Client: The target is a DUF3077 domain-containing protein from Pseudomonas, or possibly one domain of it: MDRYEPVNKSGITNAPTEELIKSMSQVAATLRSSFTLLLSAAVRLAEAGQDEEASGLVKLAKVIEDAEDTMRIHTKDASEGKIVKLNLH

The starting design is this minibinder: MKKKKKEKKVLKMLLELLTGVVEIIESVFDDSSDTEDNIEKLGELMVKIIKFEKKAKKDGDKPLLEVIEALAQLVAALIEFMNILREFKKAV

Structure prediction before any mutation:
């Protein structure tokens, strides 16, 4: 099979990029699930009178929410053939 | 009442573990970080998470166990992502 027909729509046959996109999507989905569980745990701690611990969980959940948003931006960039900034330079 | 002091200590240890996980998540988005170093630190966190999981199961603390299991899934996903990112850098 000759390769003189370079129909390059970037990402069609690029298996490493497809693996990266899938992995970034899975991380984003896991960040969202963790965010939901941490907020639920924070509510339970606050109801139990453990306000300091509840406040700590809310702060951590906020960082996770921001990380999900950033990861989804990178996932979209990769699926559009753009250079992903995560440690790729 | 008498057991609240022990429960508060366990929750503080969990918050310290969560802080470590969040710091590595932030490191993933920081281009000054090293991929191999992040993988190693995530592995160390996974060992700690598994240890807490055993303790939470033994104590029957379901809300704590749910949080610990979510952290394990997140750290496992991050390890797999970092491995794939490392291979992607080699292909580029």
């Amino acid at each position: 099979m000759d390769r003189y027909e370079p129909v390059n729509k970037s990402g069609i046959t690029n298996a490493p990029t497809e693996e990266l996109i899938k992995s970034m999507s899975q991380v984003a989905a896991t960040l969202r699930s963790s965010f939901t569980l941490l907020l639920s745990a924070a509510v339970r701690l606050a109801e139990a009178g453990q306000d300091e611990e509840a406040s700590g969980l809310v702060k951590l959940a906020k960082v996770i929410e921001d990380a999900e948003d950033t990861m989804r931006i990178h996932t979209k960039d990769a699926s559009e053939g753009k250079i992903v900034k995560l440690n790729l330079h | 009442m008498k057991k609240k002091k022990k429960e508060k200590k366990v929750l503080k240890m969990l918050l310290e573990l969560l802080t470590g996980v969040v710091e590595i998540i932030e490191s993933v988005f920081d281009d000054s970080s090293d991929t191999e170093d992040n993988i190693e630190k995530l592995g160390e966190l996974m060992v700690k998470i598994i240890k807490f999981e055993k303790k939470a199961k033994k104590d029957g603390d379901k809300p704590l166990l749910e949080v610990i299991e979510a952290l394990a899934q997140l750290v496992a996903a991050l390890i797999e992502f970092m491995n794939i990112l490392r291979e992607f850098k080699k292909a580029v």

How does it sit?

Consultant: All structures and outcomes here come from computation, not experiment. The binder presents its first and third helices. Along the first, Leu11, Leu15, Leu18, Val22 and Phe29 follow a mostly hydrophobic target surface from Leu45 and Leu57 to Met71. On the third, Leu74, Phe81 and Phe88 cover the target from Leu31 back to Pro16. Each step alters the incumbent, the best design so far.

Client: Evaluate the effect of L18I+F29Y on predicted affinity.

Consultant: Predicted affinity drops sharply. In the incumbent's first helix, Leu18 meets the target's Leu38 and Leu60, while Phe29 rests against its Ala67, Thr70, Met71, His74 and Leu86. The variant cannot be placed reliably, so whether the altered branching or the added hydroxyl is responsible stays open.

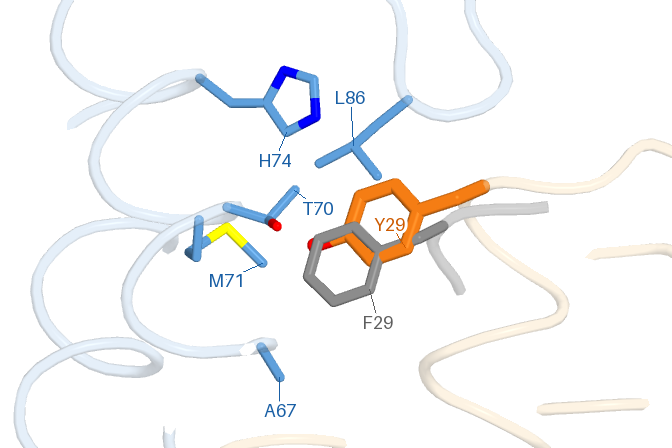
F29Y overlaid on the earlier design's pose, with the old side chain gray, the new one orange, and target residues Ala67, Thr70, Met71, His74 and Leu86 blue. These views use one predicted model apiece and draw its polar contacts as dashes; the description keeps to bonds found in a majority of the models.

Client: Is the F81Q+A91W variant predicted to bind less well than the incumbent?

Consultant: Yes, weaker binding is predicted. The binder's Phe81 lies among the target's Leu20, Ser23, Met24, Val27, Met71 and Leu86, and its Ala91 touches the target's Pro16. The new arrangement is uncertain, but polar glutamine may suit that greasy pocket poorly, or tryptophan may crowd the proline.

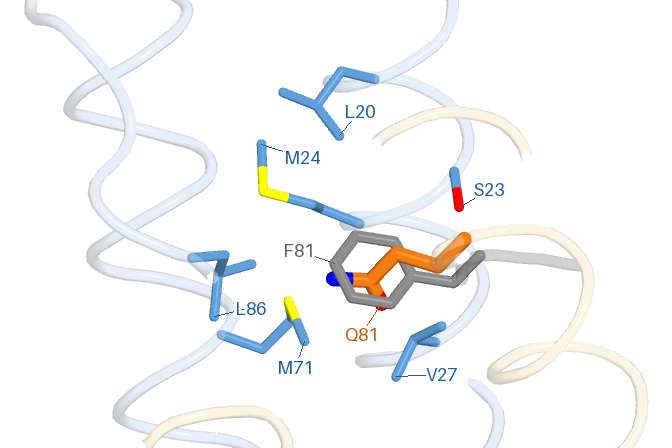
F81Q with the target's Leu20, Met24, Val27, Met71 and Leu86.

Client: Suppose someone swaps in L18W+F29H. Is that an upgrade?

Consultant: No, a predicted downgrade, with no dependable binding geometry. The binder's position 18 grows much bulkier beside the target's Leu38 and Leu60, and its position 29 turns more polar beside the target's Met71. Either could spoil the fit.

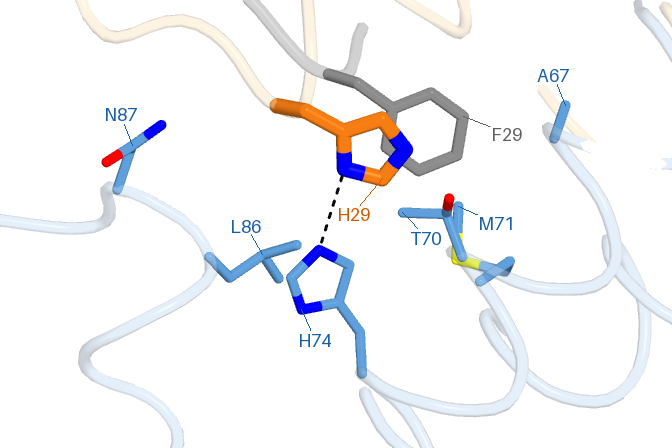
F29H with the target's Ala67, Thr70, Met71 and His74.

Client: Is the binder expected to bind better or worse after A70S+A77T?

Consultant: Better, by prediction, and both swaps carry forward. In the binder's third helix, Ala70 only grazes the target's Ser34 and Leu37, whereas Ser70 hydrogen-bonds to Ser34. The binder's Ala77 meets just the target's Thr30, while Thr77 also reaches Gln26 and Val27. Slightly larger hydroxyl-bearing residues seem to suit this partly polar stretch, though the credit cannot be divided.

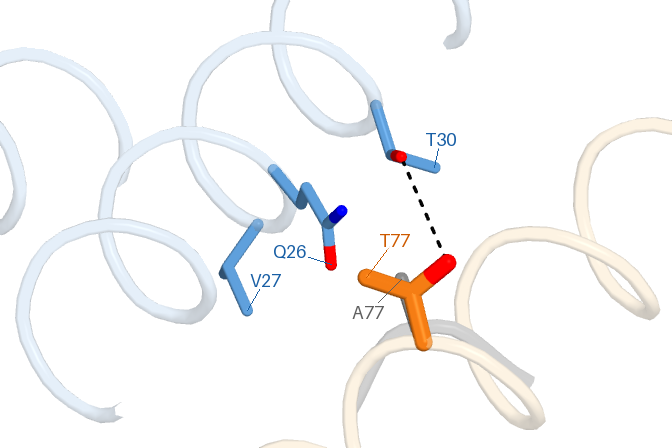
A77T with the target's Gln26, Val27 and Thr30.

Client: What does I25V+F29R do to computed affinity?

Consultant: Computed affinity falls steeply. The binder's Val25 settles against the target's Leu31, which Ile25 only brushes. Its Arg29 keeps the target's Thr70 and adds Ala67, but gives up Met71 and His74. The binder's Lys89 also loses its hydrogen bond to the backbone of the target's Asn87. Trading a ring for a charge beside methionine is a plausible cause.

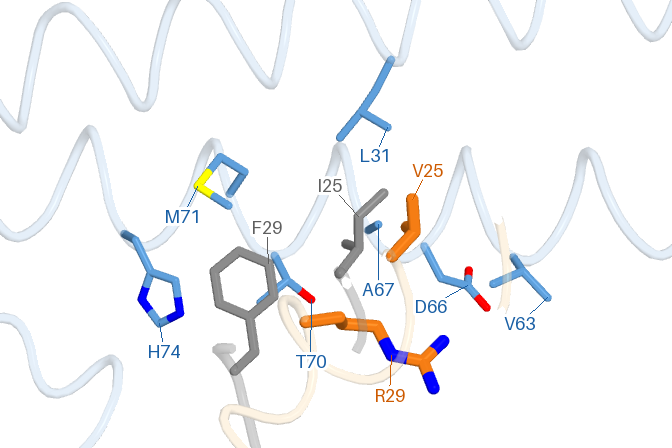
F29R and I25V with the target's Leu31, Ala67, Thr70, Met71 and His74.

Client: Is weaker binding expected from E66Q+L85I?

Consultant: Yes, it is expected to be weaker. In the third helix, the binder's Glu66 skims the target's Leu37 and Arg44, and neutral Gln66 loses the arginine. The binder's Leu85 nestles against the target's Leu20 and Leu86, whereas Ile85 makes only glancing contacts. Lost charge attraction and looser packing could both contribute.

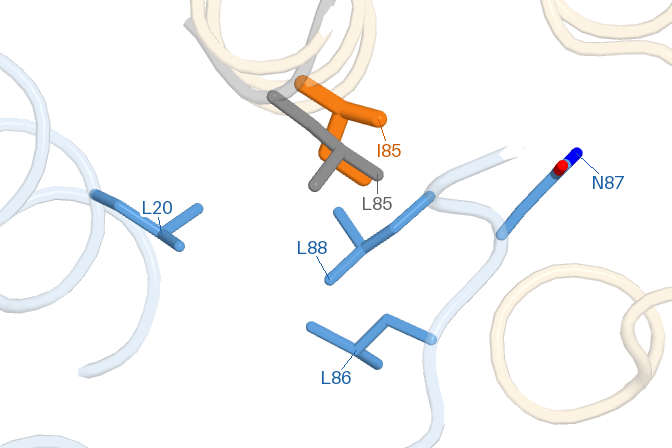
L85I with the target's Leu20, Leu86, Asn87 and Leu88.

Client: Suppose F88L goes in. Is that an upgrade?

Consultant: No, a large predicted downgrade. Near the binder's C-terminus, Phe88 covers the target's Pro16, Thr17, Leu20 and Leu88. With leucine, the model finds no convincing placement. This swap comes alone, which suggests the site needs a broad ring and that hydrophobicity is not enough.

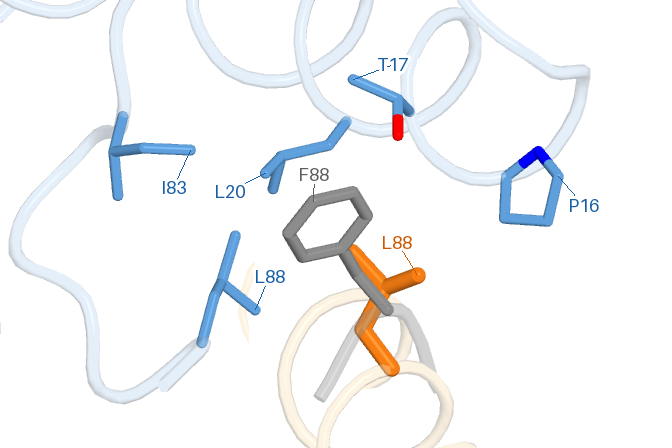
F88L with the target's Pro16, Thr17, Leu20 and Leu88.

Client: Is modelled binding better or worse after V47K+F88Y?

Consultant: Much better, the prediction says, and both join the incumbent. The binder's Tyr88 keeps the ring against the target's Pro16, Thr17 and Leu20, and touches its Val84 in place of Leu88. Position 47, in the binder's second helix, has no lasting target contact as valine or lysine. Tyrosine is the more obvious explanation, but lysine could help indirectly.

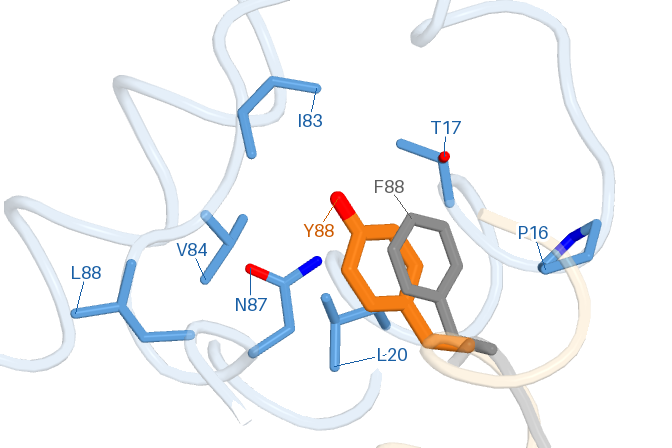
F88Y with the target's Pro16, Thr17, Leu20, Val84 and Leu88.

Client: Evaluate the effect of E7Y+S70F.

Consultant: Predicted affinity decreases greatly. The binder's position 7 stays clear of the target either way. Its Phe70 lies against the target's Ser33, Ser34 and Leu37, but forfeits serine's hydrogen bond. Other contacts shift too, with the binder's Phe81 leaving the target's Met71. The bulky ring may be pushing the helices out of position.

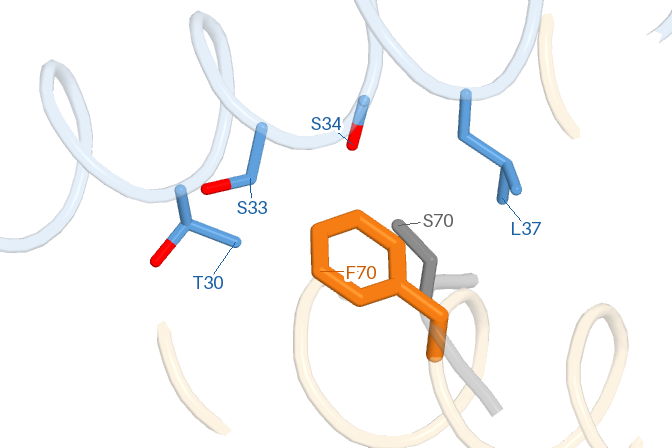
S70F with the target's Thr30, Ser33, Ser34 and Leu37.

Client: Would the Q73V+F81Q variant be expected to bind less well?

Consultant: Yes, far weaker binding is expected, and the geometry is unresolved. The binder's Gln73 has only marginal contact with the target's Thr30, so suspicion falls on losing Phe81 from its hydrophobic pocket. Still, this glutamine swap again comes with a partner.

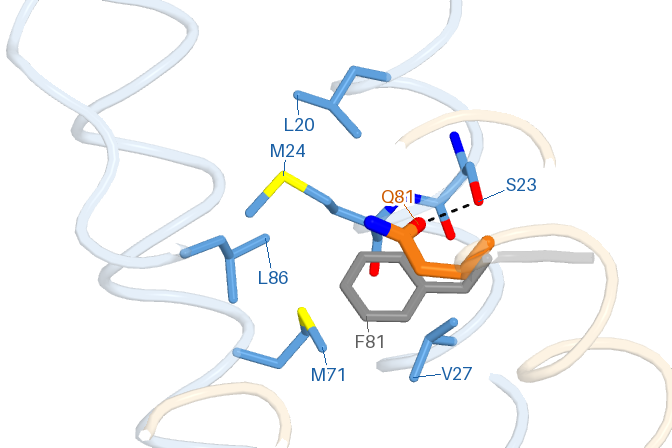
F81Q with the target's Leu20, Met24, Val27, Met71 and Leu86.

Client: Suppose someone tries P63A+F81R. An upgrade?

Consultant: No, a severe predicted downgrade, with no trustworthy model of the complex. The binder's Pro63 merely brushes the target's Arg44. Its Arg81 would put a charge among the target's leucines and methionines, which is probably the greater cost.

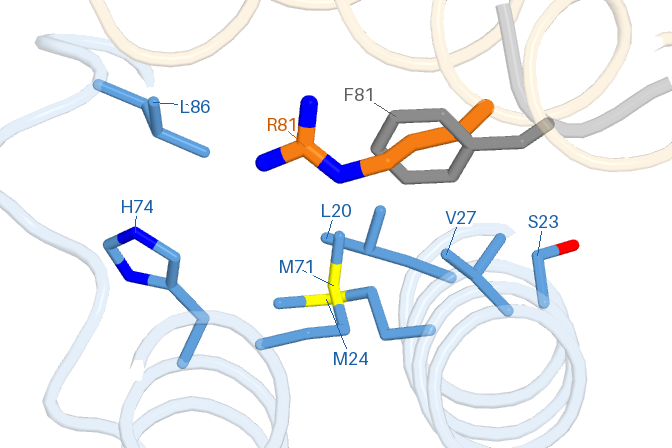
F81R with the target's Leu20, Met24, Val27, Met71 and Leu86.

Client: Is it predicted to bind better or worse after F29W?

Consultant: Worse, apparently, in the model. The binder's Trp29 retains the target's Thr70, Met71 and His74 but loses Ala67 and Leu86. Contacts rearrange along the first helix, where the binder's Val22 slips off the target's Ile64. Since this swap stands alone, being aromatic seems insufficient here, and phenylalanine's size probably fits better.

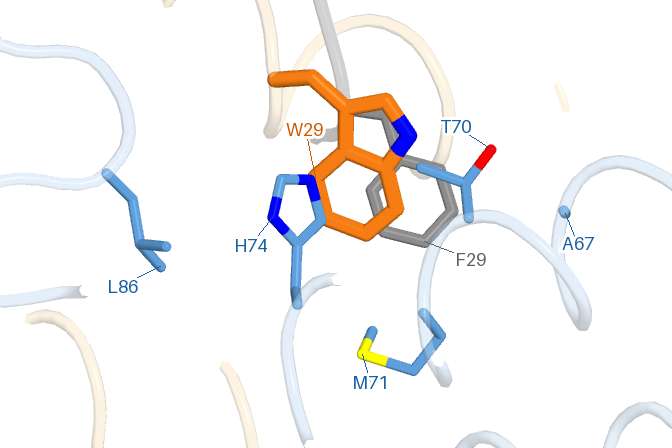
F29W with the target's Ala67, Thr70, Met71, His74 and Leu86.

Client: How does E80M+L85P affect the expected affinity?

Consultant: Expected affinity plunges, and no clear binding arrangement emerges. The binder's Glu80 lies at the fringe of the target's Ser23 and Gln26, while its Leu85 contacts the target's Leu86. Proline lacks the backbone hydrogen a helix needs, so it may distort the turn between the binder's Phe81 and Tyr88.

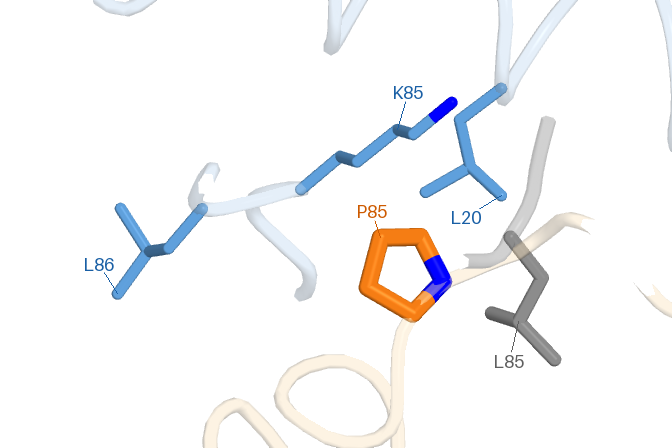
L85P with the target's Leu20, Lys85 and Leu86.

Client: Is weaker binding predicted with L74Y+A91P?

Consultant: Yes, much weaker binding is predicted. The binder's Leu74 fits against the target's Thr30 and Leu31, and its Ala91 against Pro16. Tyrosine could be too large, or proline could disturb the helix end. With the variant's position in doubt, contacts cannot settle it.

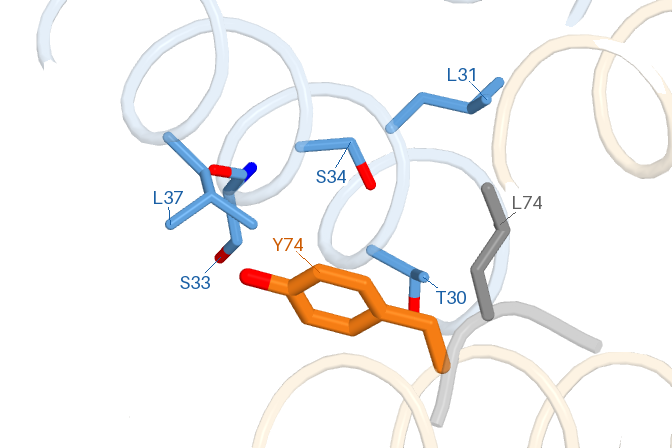
L74Y with the target's Thr30, Leu31, Ser34 and Leu37.

Client: Suppose L11K goes in. Is that an upgrade?

Consultant: Yes, a predicted upgrade, and it becomes the incumbent. In the first helix, the binder's Leu11 touches the target's Leu45 and Glu53. Lys11 leaves Leu45, keeps Glu53 and forms a salt bridge with the target's Glu52. Neighbors shift as well, the binder's Leu18 trading the target's Leu38 and Leu60 for Gly56. A long polar side chain may suit this charged patch better than leucine.

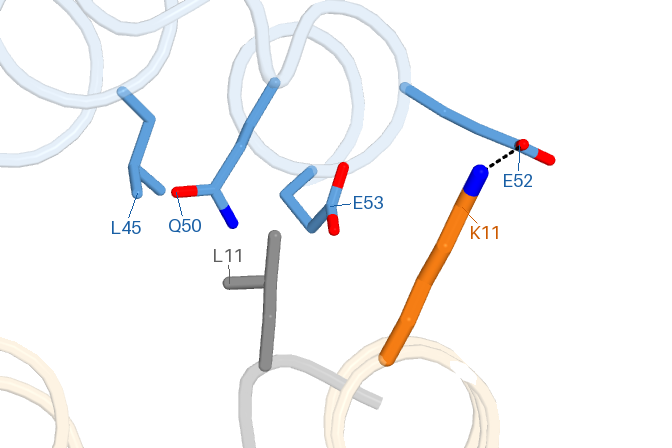
L11K with the target's Leu45, Gln50, Glu52 and Glu53.

Client: Is computed binding better or worse after K11E+F81Y?

Consultant: Neither, it is predicted to be similar, so the incumbent stays. The binder's Glu11 loses the salt bridge and puts a like charge near the target's Glu53. Its Tyr81 keeps the target's Leu20, Met24, Val27 and Met71 but loses Leu86, and the binder's Asp30 and Asp31 lose backbone hydrogen bonds to the target's tail. The contacts don't explain the tie. Either the salt bridge is dispensable or tyrosine compensates.

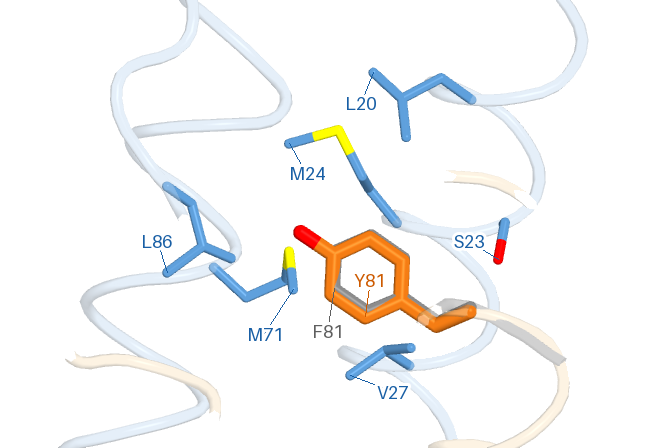
F81Y with the target's Leu20, Met24, Val27, Met71 and Leu86.

Client: Which design comes out best overall?

Consultant: The one carrying L11K+V47K+A70S+A77T+F88Y, predicted to bind far better than the start, with a confidently modelled interface: MKKKKKEKKVKKMLLELLTGVVEIIESVFDDSSDTEDNIEKLGELMKKIIKFEKKAKKDGDKPLLEVIESLAQLVATLIEFMNILREYKKAV

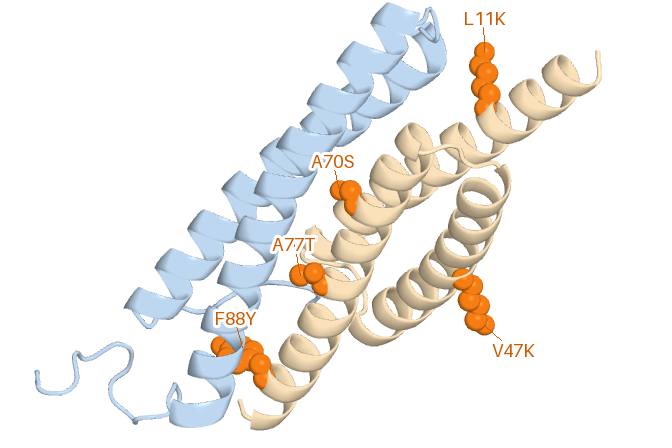
The final complex, target pale blue and binder pale orange, with side chains that differ from the start as orange spheres.

Client: So what does this target want from a binder?

Consultant: The predictions favor three rings on the binder: phenylalanine at 29 against the target's Ala67, Thr70 and Met71; phenylalanine, or perhaps tyrosine, at 81 in the pocket around its Leu20, Met24 and Val27; and tyrosine or phenylalanine at 88 over its Pro16.

Around these, they favor leucines at the binder's 18, 74 and 85, small hydroxyl-bearing residues at 70 and 77, and lysine over leucine at 11, though its positive charge may not be essential. The best model also pairs the binder's Glu66 with the target's Arg44 and hydrogen-bonds the loop after the first helix to the target's Asn87 through His89.

They most clearly disfavor tryptophan at the binder's 29 and leucine at 88, each tried alone. Paired swaps also argue, less firmly, against more polar residues at 29, glutamine or arginine at 81, bulky rings at 18, 70 or 74, and proline late in the third helix.